The target is a NUDIX hydrolase from Cyanobacteriota, possibly a single domain of the full protein. Its site consists of a glutamate-rich helix and neighbouring loops, which place hydrophobic side chains beside a broad acidic surface.

Target sequence: MNNQAVEAEIKRAVSIAILHSDGKFLMQLRDDIPGIAYPGHWGFFGGHVEPGESPEEAMERELFEEISYIPPTITKFGEYEDSQVIRHVYHAPLIVDLQELVLQEGWDMGLLTLEDIRRGSCFSQKAGKEQPLGRPHQQILLDFIKK

The starting design is a helical minibinder of 93 residues: GALELLERLARIMQNSHRYTDEELERMLLALIAQLERDIAAARAAGDKAEYEWLQRILRQAQRHLEDVRAAMRAGGGGYYAAGRRRRARKRRR

This is the structural model for those sequences.
Amino acid sequence: MNNQAVEAEIKRAVSIAILHSDGKFLMQLRDDIPGIAYPGHWGFFGGHVEPGESPEEAMERELFEEISYIPPTITKFGEYEDSQVIRHVYHAPLIVDLQELVLQEGWDMGLLTLEDIRRGSCFSQKAGKEQPLGRPHQQILLDFIKK
Amino acid sequence: GALELLERLARIMQNSHRYTDEELERMLLALIAQLERDIAAARAAGDKAEYEWLQRILRQAQRHLEDVRAAMRAGGGGYYAAGRRRRARKRRR
Repeated sequence: MNNQAVEAEIKRAVSIAILHSDGKFLMQLRDDIPGIAYPGHWGFFGGHVEPGESPEEAMERELFEEISYIPPTITKFGEYEDSQVIRHVYHAPLIVDLQELVLQEGWDMGLLTLEDIRRGSCFSQKAGKEQPLGRPHQQILLDFIKK
Repeated sequence: GALELLERLARIMQNSHRYTDEELERMLLALIAQLERDIAAARAAGDKAEYEWLQRILRQAQRHLEDVRAAMRAGGGGYYAAGRRRRARKRRR
């Protein structure tokens, strides 16, 4: 008898945000350190949903913690699931200039263009070179753009 | 409006290292009082977009107020130190 089947169905929940401005997308360059997922890759702002918290509340909390931003609207886009995680995906307008934001977590942040997203990489001033876009996040952006 | 109060909240929290926990609590309470007044005005005016945005800002202000109060009860290194430990632990995950 094996009770590990319960663990195989319990997955981490995260909330992530598609922040859009004039056809571009604000993303975070993850720190290039061992032991984290997708080190040195562009990805969405967001994080784990905490106990007692809705996925939308988690998104609001993470955005403020990470870049001191609270969008005027937050709209559900969908859910993406793999073997380890369920991603609750939201989108929201970025209505302030990039210079009004303070990056509290991560290596860099930047506005990725449609071309960057299709290519799967974007130049980072902090890294001094092109850095890859995380593939699951790239797919979410491509799905969002088609819509 | 809501953007101005968001900027005020951001400035308070970005500069939290400059204040005692008691000073942070007082600033957050003053901001929350203004948010509540502006929320009431937005509701009375039927301005749903402004009302909802202000509610989001209020939630974050209240969350940070509770964090400050928890740090005051713990009596340790204060709000700023506790926040740094939380962010460091999150990054390791």

All structures and binding effects described here are inferred by computation, not observed in experiments.

At the start, the binder's first and third helices meet target F64 and I70, while arginines on the third helix pair with nearby target glutamates. The basic end of the fourth helix reaches target D31, E62, E66 and E105. Each variant is compared with the baseline, the best design up to that point.

The first variant changes L to M at position 6 and G to F at position 83 of the binder, and predicted binding is stronger. Binder L6 lies against target F64 and I70, whereas M6 lies against Y69 and I70. Binder F83 reaches target E65, where glycine has no lasting contact, and nearby binder R87 gains a salt bridge to target E62 and contact with E65, though it also approaches the positive R61. Better packing at either position could be responsible. Both edits enter the baseline.

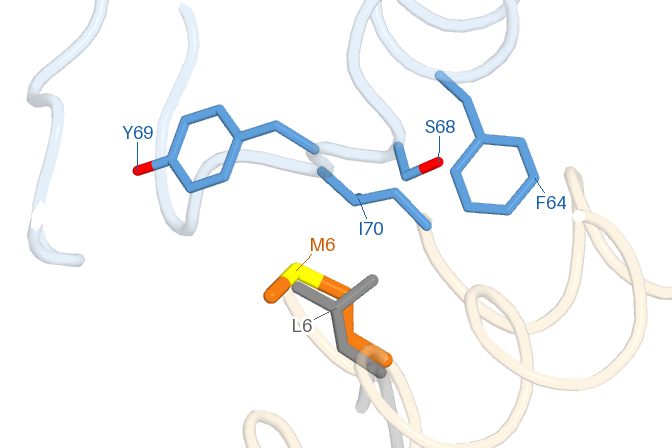
L to M at binder position 6, with the old side chain gray, the new one orange, and target F64, S68, Y69 and I70 blue. The close-ups each come from a single predicted structure, whose polar contacts are dashed; the text goes by what most predictions agree on, which may be fewer bonds.

Changing L to R at position 9 and F to D at position 83 is predicted to weaken binding greatly. Binder R9 still touches target F64, but brings a charge to a surface that leucine covers with hydrocarbon. Binder D83 loses the contact with target E65 and puts an acid near an acidic helix. Either mismatch could be costly, and neither edit is kept.

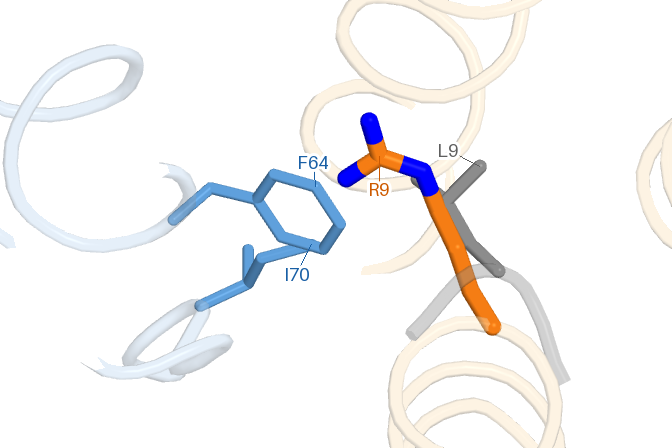
L to R at binder position 9, with target F64 and I70.

With Q to D at position 60 and R to Y at position 63, predicted binding is much weaker. In the baseline, binder Q60 rests on target I70, and binder R63 forms salt bridges with target E50 and E53. The variant cannot be placed reliably on the target, so its contacts are unknown. A shift toward negative charge plausibly suits this acidic site poorly. The baseline stands.

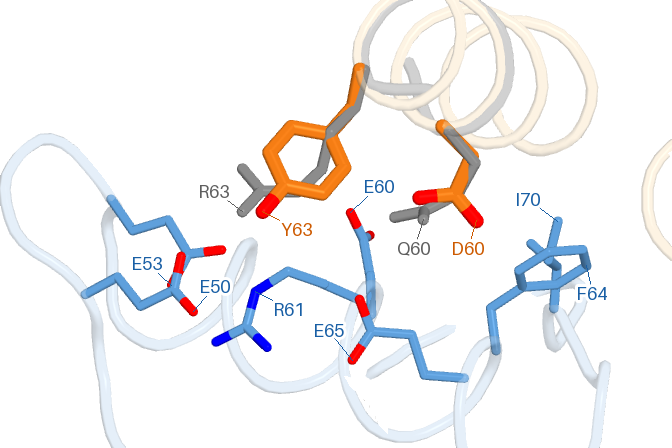
Q to D at binder position 60 and R to Y at position 63, overlaid on the baseline's pose beside target E50, E53, E60, R61, F64 and I70.

The edits F to I at position 83 and R to K at position 87 leave predicted binding about the same. Binder I83 loses touch with target E65. Binder K87 only grazes target E65 and Q104, giving up the arginine's salt bridges to E62, E65, E66 and E105. The contacts do not explain why these losses cost so little. Neither edit is carried forward.

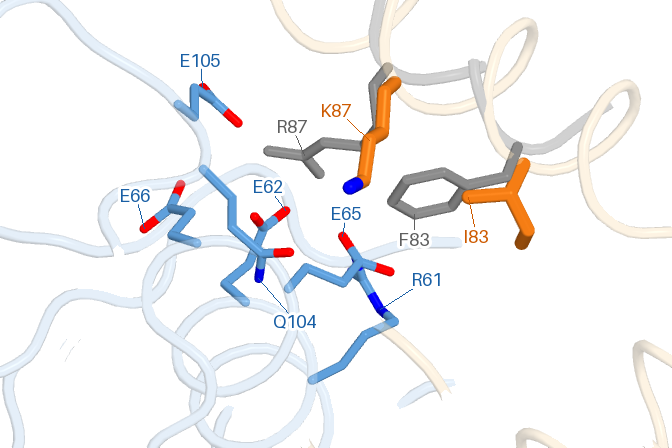
R to K at binder position 87 and F to I at position 83, with target R61, E62, E65, E66, Q104 and E105.

M to Y at position 6, together with A to Q at position 82, makes little difference to predicted binding. Binder Y6 retains methionine's contacts with target Y69 and I70 and adds a hydrogen bond to the S68 backbone, which may only repay the cost of taking its hydroxyl out of water. Binder position 82 has no persistent contact in either form. The baseline is unchanged.

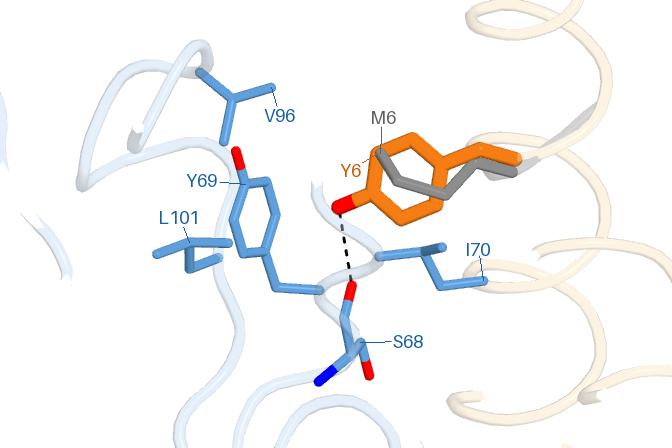
M to Y at binder position 6, with target S68, Y69, I70, V96 and L101.

For Q to I at position 14 and K to H at position 90, predicted binding holds level. Binder I14 stays against target V102 and replaces a hydrogen bond to S68 with simple packing. Binder H90 trades salt bridges to target E50 and E62 for a hydrogen bond to E50, but also sheds a repulsion with target R61. Gains and losses may cancel, and the variant is set aside.

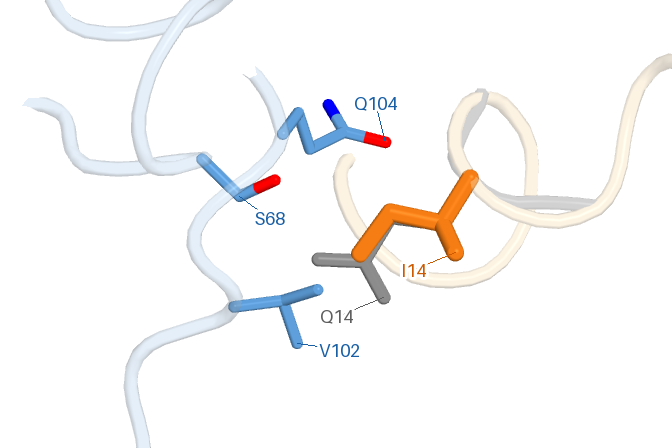
Q to I at binder position 14, with target S68, V102 and Q104.

Combining E to R at position 7 with R to S at position 93 is predicted to strengthen binding. Binder E7 sits near the like charge of target E100, and R7 turns that repulsion into a salt bridge. At the binder's tip, R93 has no stable partner and S93 only brushes target H48. The charge reversal is the likelier explanation, although it is not tested alone. Both edits join the baseline.

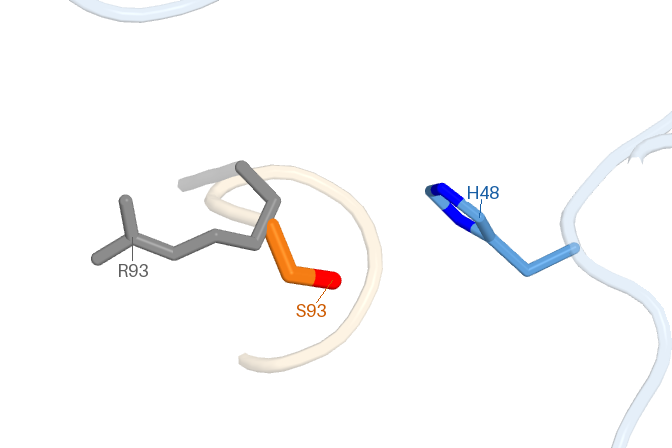
R to S at binder position 93, with target H48.

After Q to R at position 14 and Q to S at position 60, predicted binding is essentially unchanged. Binder R14 keeps the contact with target V102 but loses S68. The short binder S60 scarcely reaches target F64 and I70, both of which glutamine covers. Neither glutamine appears essential, though both stay in the baseline.

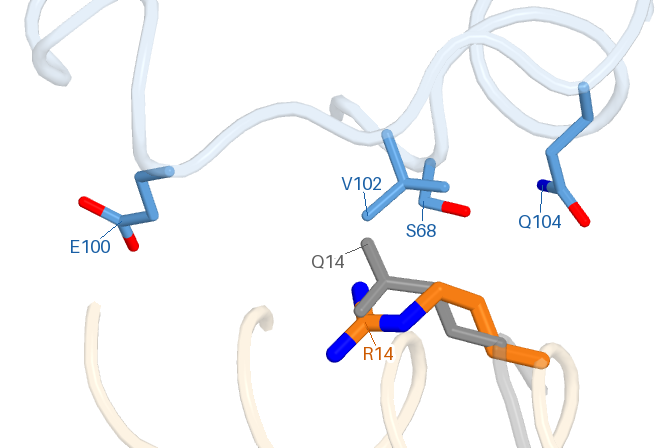
Q to R at binder position 14, with target S68, E100, V102 and Q104.

A variant with Q to I at position 60 and R to G at position 91 is predicted to bind about as well as the baseline. Binder I60 keeps target F64 and I70 and also touches target E60. Binder G91 loses the salt bridge to target D31, while binder R63 gains one to target E53. These changes may offset each other or may each matter little. Neither edit is retained.

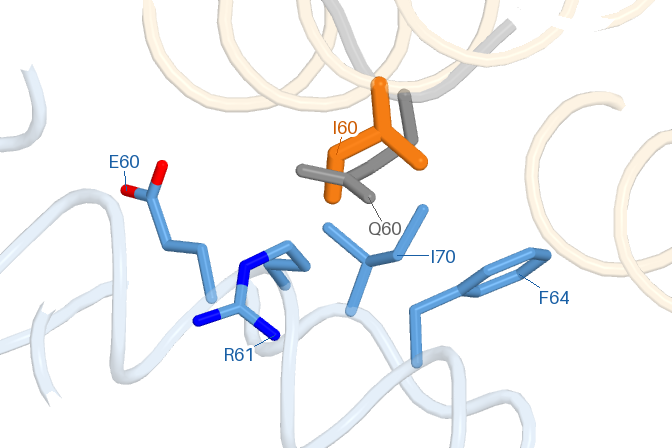
Q to I at binder position 60, with target E60, R61, F64 and I70.

M to W at position 6 and R to K at position 56 produce no clear shift in predicted binding. Binder W6 extends beyond target Y69 and I70 to V96, E100 and L101, and hydrogen-bonds to the S68 backbone. Binder K56 exchanges arginine's hydrogen bonds to the backbone of target P71 and P72 for salt bridges with target E56 and E60. The wider footprint brings no net gain in this pairing, so the baseline stays.

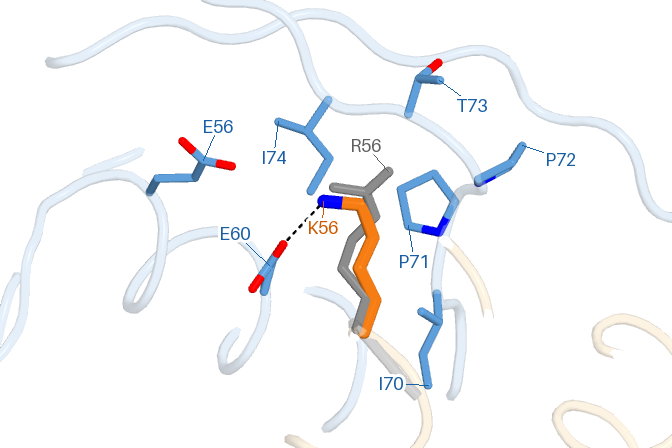
R to K at binder position 56, with target E56, E60, I70, P71 and P72.

With I to A at position 57 and R to G at position 87, predicted binding is weaker. Binder A57 hardly reaches target I70, against which isoleucine sits. Binder G87 loses all of arginine's salt bridges, although binder K90 picks up target E62, E65 and E66. The earlier tolerance of lysine at position 87 points toward lost packing at 57, but glycine could also loosen the fourth helix. Both edits are dropped.

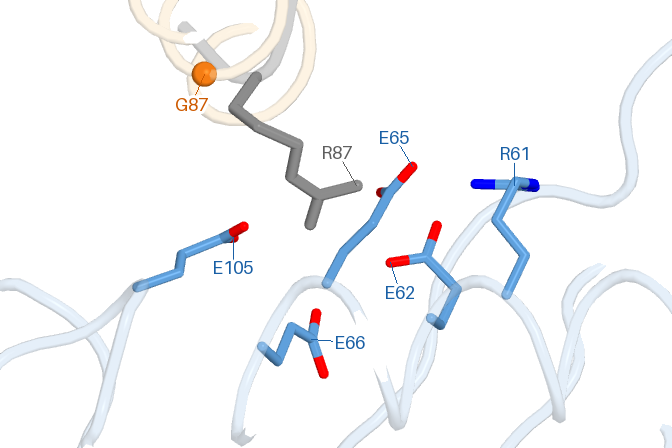
R to G at binder position 87, with target R61, E62, E65, E66 and E105.

On its own, H to M at position 64 is predicted to strengthen binding. Both binder side chains lie against target F64, but flexible, nonpolar methionine probably fits the aromatic ring better than the more polar histidine. Elsewhere, binder Q14 gains a hydrogen bond to the backbone of target E100, and binder K90 a salt bridge to target E65, although binder D67 also comes near that acid. This variant becomes the baseline.

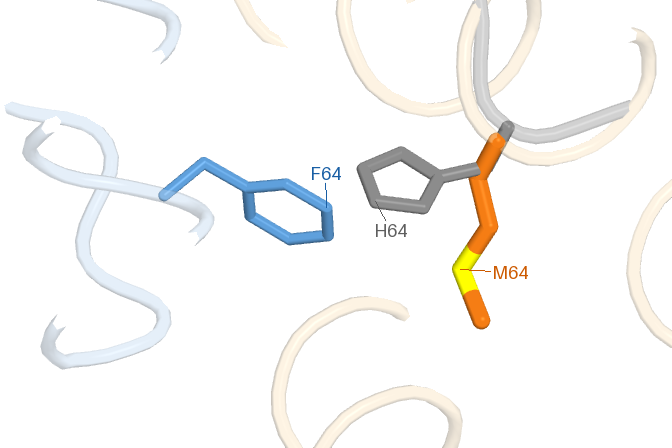
H to M at binder position 64, with target F64.

Pairing R to E at position 63 with R to K at position 91 leaves predicted binding much as it is. Binder R63 lies along target R61, whereas E63 makes only glancing contact and forms no salt bridge despite its opposite charge. Binder K91 preserves the salt bridge to target D31 and the contact with E105. The edits are not adopted.

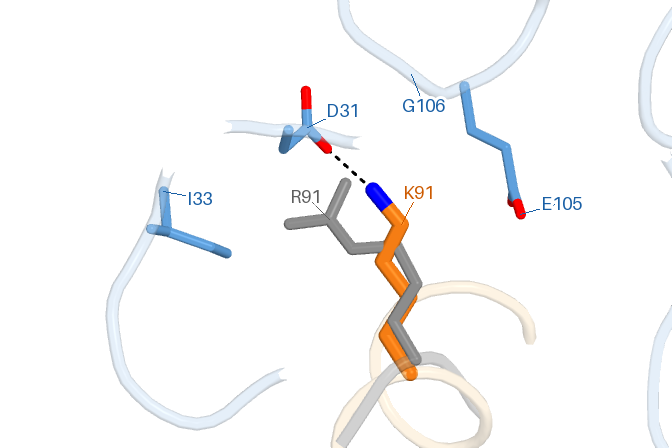
R to K at binder position 91, with target D31, I33, E105 and G106.

M to Y at position 6, now with Q to H at position 60, has no appreciable effect on predicted binding. Binder Y6 again keeps target Y69 and I70 and hydrogen-bonds to the S68 backbone. Binder H60 holds glutamine's contacts with target F64 and I70 and adds target E60. Both seem to be adequate substitutes on the hydrophobic patch, and the baseline remains.

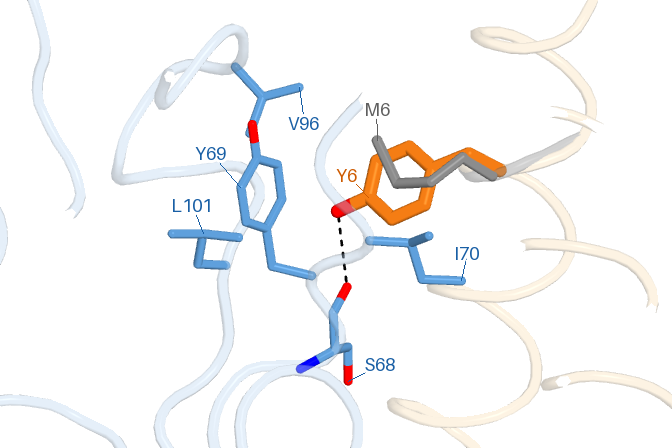
M to Y at binder position 6, beside target S68, Y69, I70, V96 and L101.

For W to R at position 53, predicted binding is about the same. Binder W53 hydrogen-bonds to the backbone of target I70 and rests on P71, P72 and I95, of which R53 keeps only P72. Neighbours may compensate, since binder L3 now meets target I95 and binder R56 pairs with target E56. Tryptophan stays in the baseline.

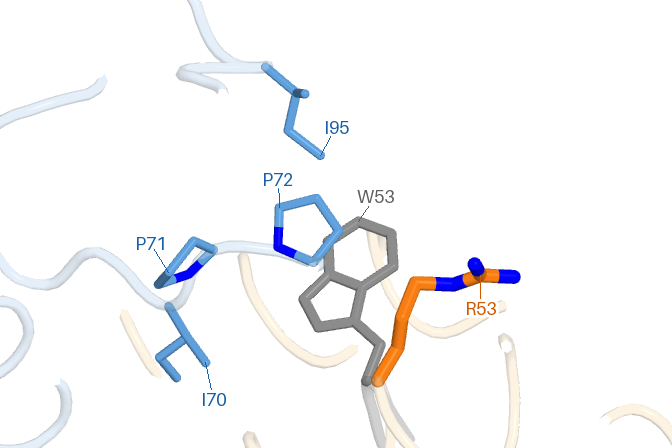
W to R at binder position 53, with target I70, P71, P72 and I95.

The edit I to K at position 57 is predicted to weaken binding sharply. Binder K57 still touches target I70 and gains a salt bridge to target E60. However, binder M6 loses target Y69, binder A10 loses target S68, and binder W53 loses its hydrogen bond to the target I70 backbone. A charge in this hydrophobic cluster probably disturbs more than the new ion pairing repays. The edit is discarded.

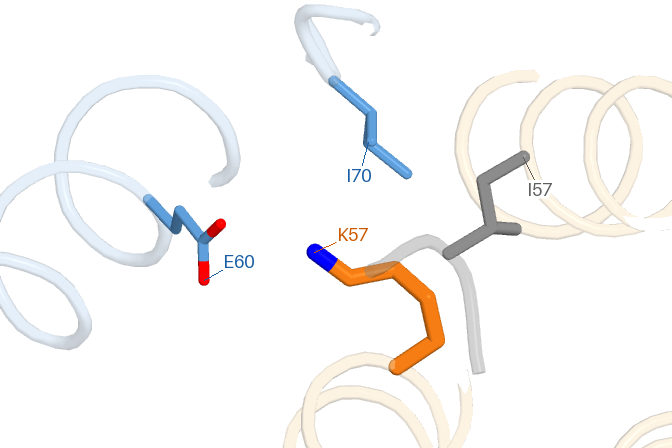
I to K at binder position 57, with target E60 and I70.

Taken alone, R to K at position 91 leaves predicted binding effectively unchanged. Binder K91 loses contact with target E105 but keeps the salt bridge to D31, which either basic side chain can supply. The baseline keeps arginine.

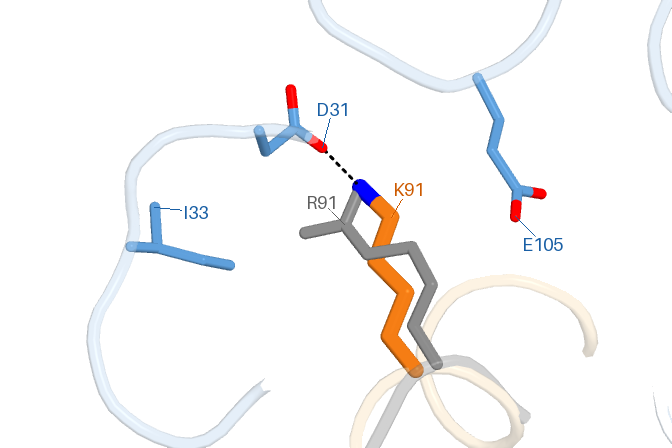
R to K at binder position 91, with target D31, I33 and E105.

The best design of the series is the variant that adds H to M at position 64: GALELMRRLARIMQNSHRYTDEELERMLLALIAQLERDIAAARAAGDKAEYEWLQRILRQAQRMLEDVRAAMRAGGGGYYAAFRRRRARKRRS

It also carries L to M at position 6, E to R at position 7, G to F at position 83 and R to S at position 93. Its predicted binding is much stronger than that of the starting design, and its interface is modelled with confidence.

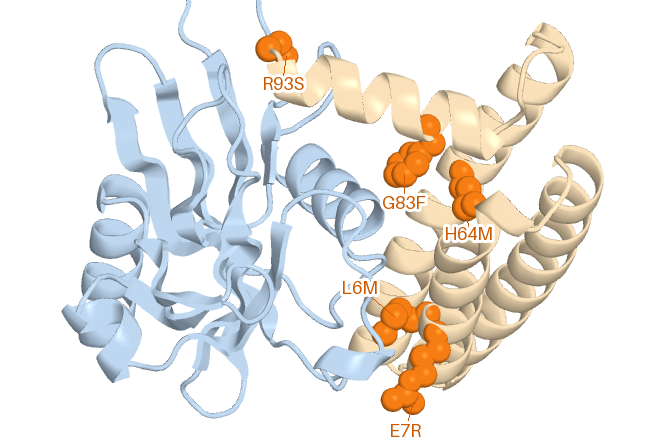
The whole final complex, with the target pale blue, the binder pale orange, and side chains that differ from the start as orange spheres.

The predictions favor a binder that covers target F64, Y69 and I70 with nonpolar side chains, here binder M6, L9, M13, I57 and M64. The clearest evidence comes from single edits: methionine is preferred to histidine at binder position 64, and isoleucine is strongly preferred to lysine at 57. Position 6 also accommodates large aromatics, and position 60 accepts several uncharged residues.

Around this patch, the predictions favor basic side chains facing the target's acids: binder R7 at target E100, binder R56 and R59 at target E60, and binder R86, R87 and K90 around target E65. Individual contacts at the rim often appear dispensable, as variants at binder positions 53, 83, 87, 90 and 91 lose some with little net change.

The chief thing to avoid is a charge within the hydrophobic cluster, even one that makes a salt bridge. Paired edits also argue, less certainly, against arginine at binder position 9, alanine at 57, aspartate at 60 or 83, tyrosine at 63 and glycine at 87.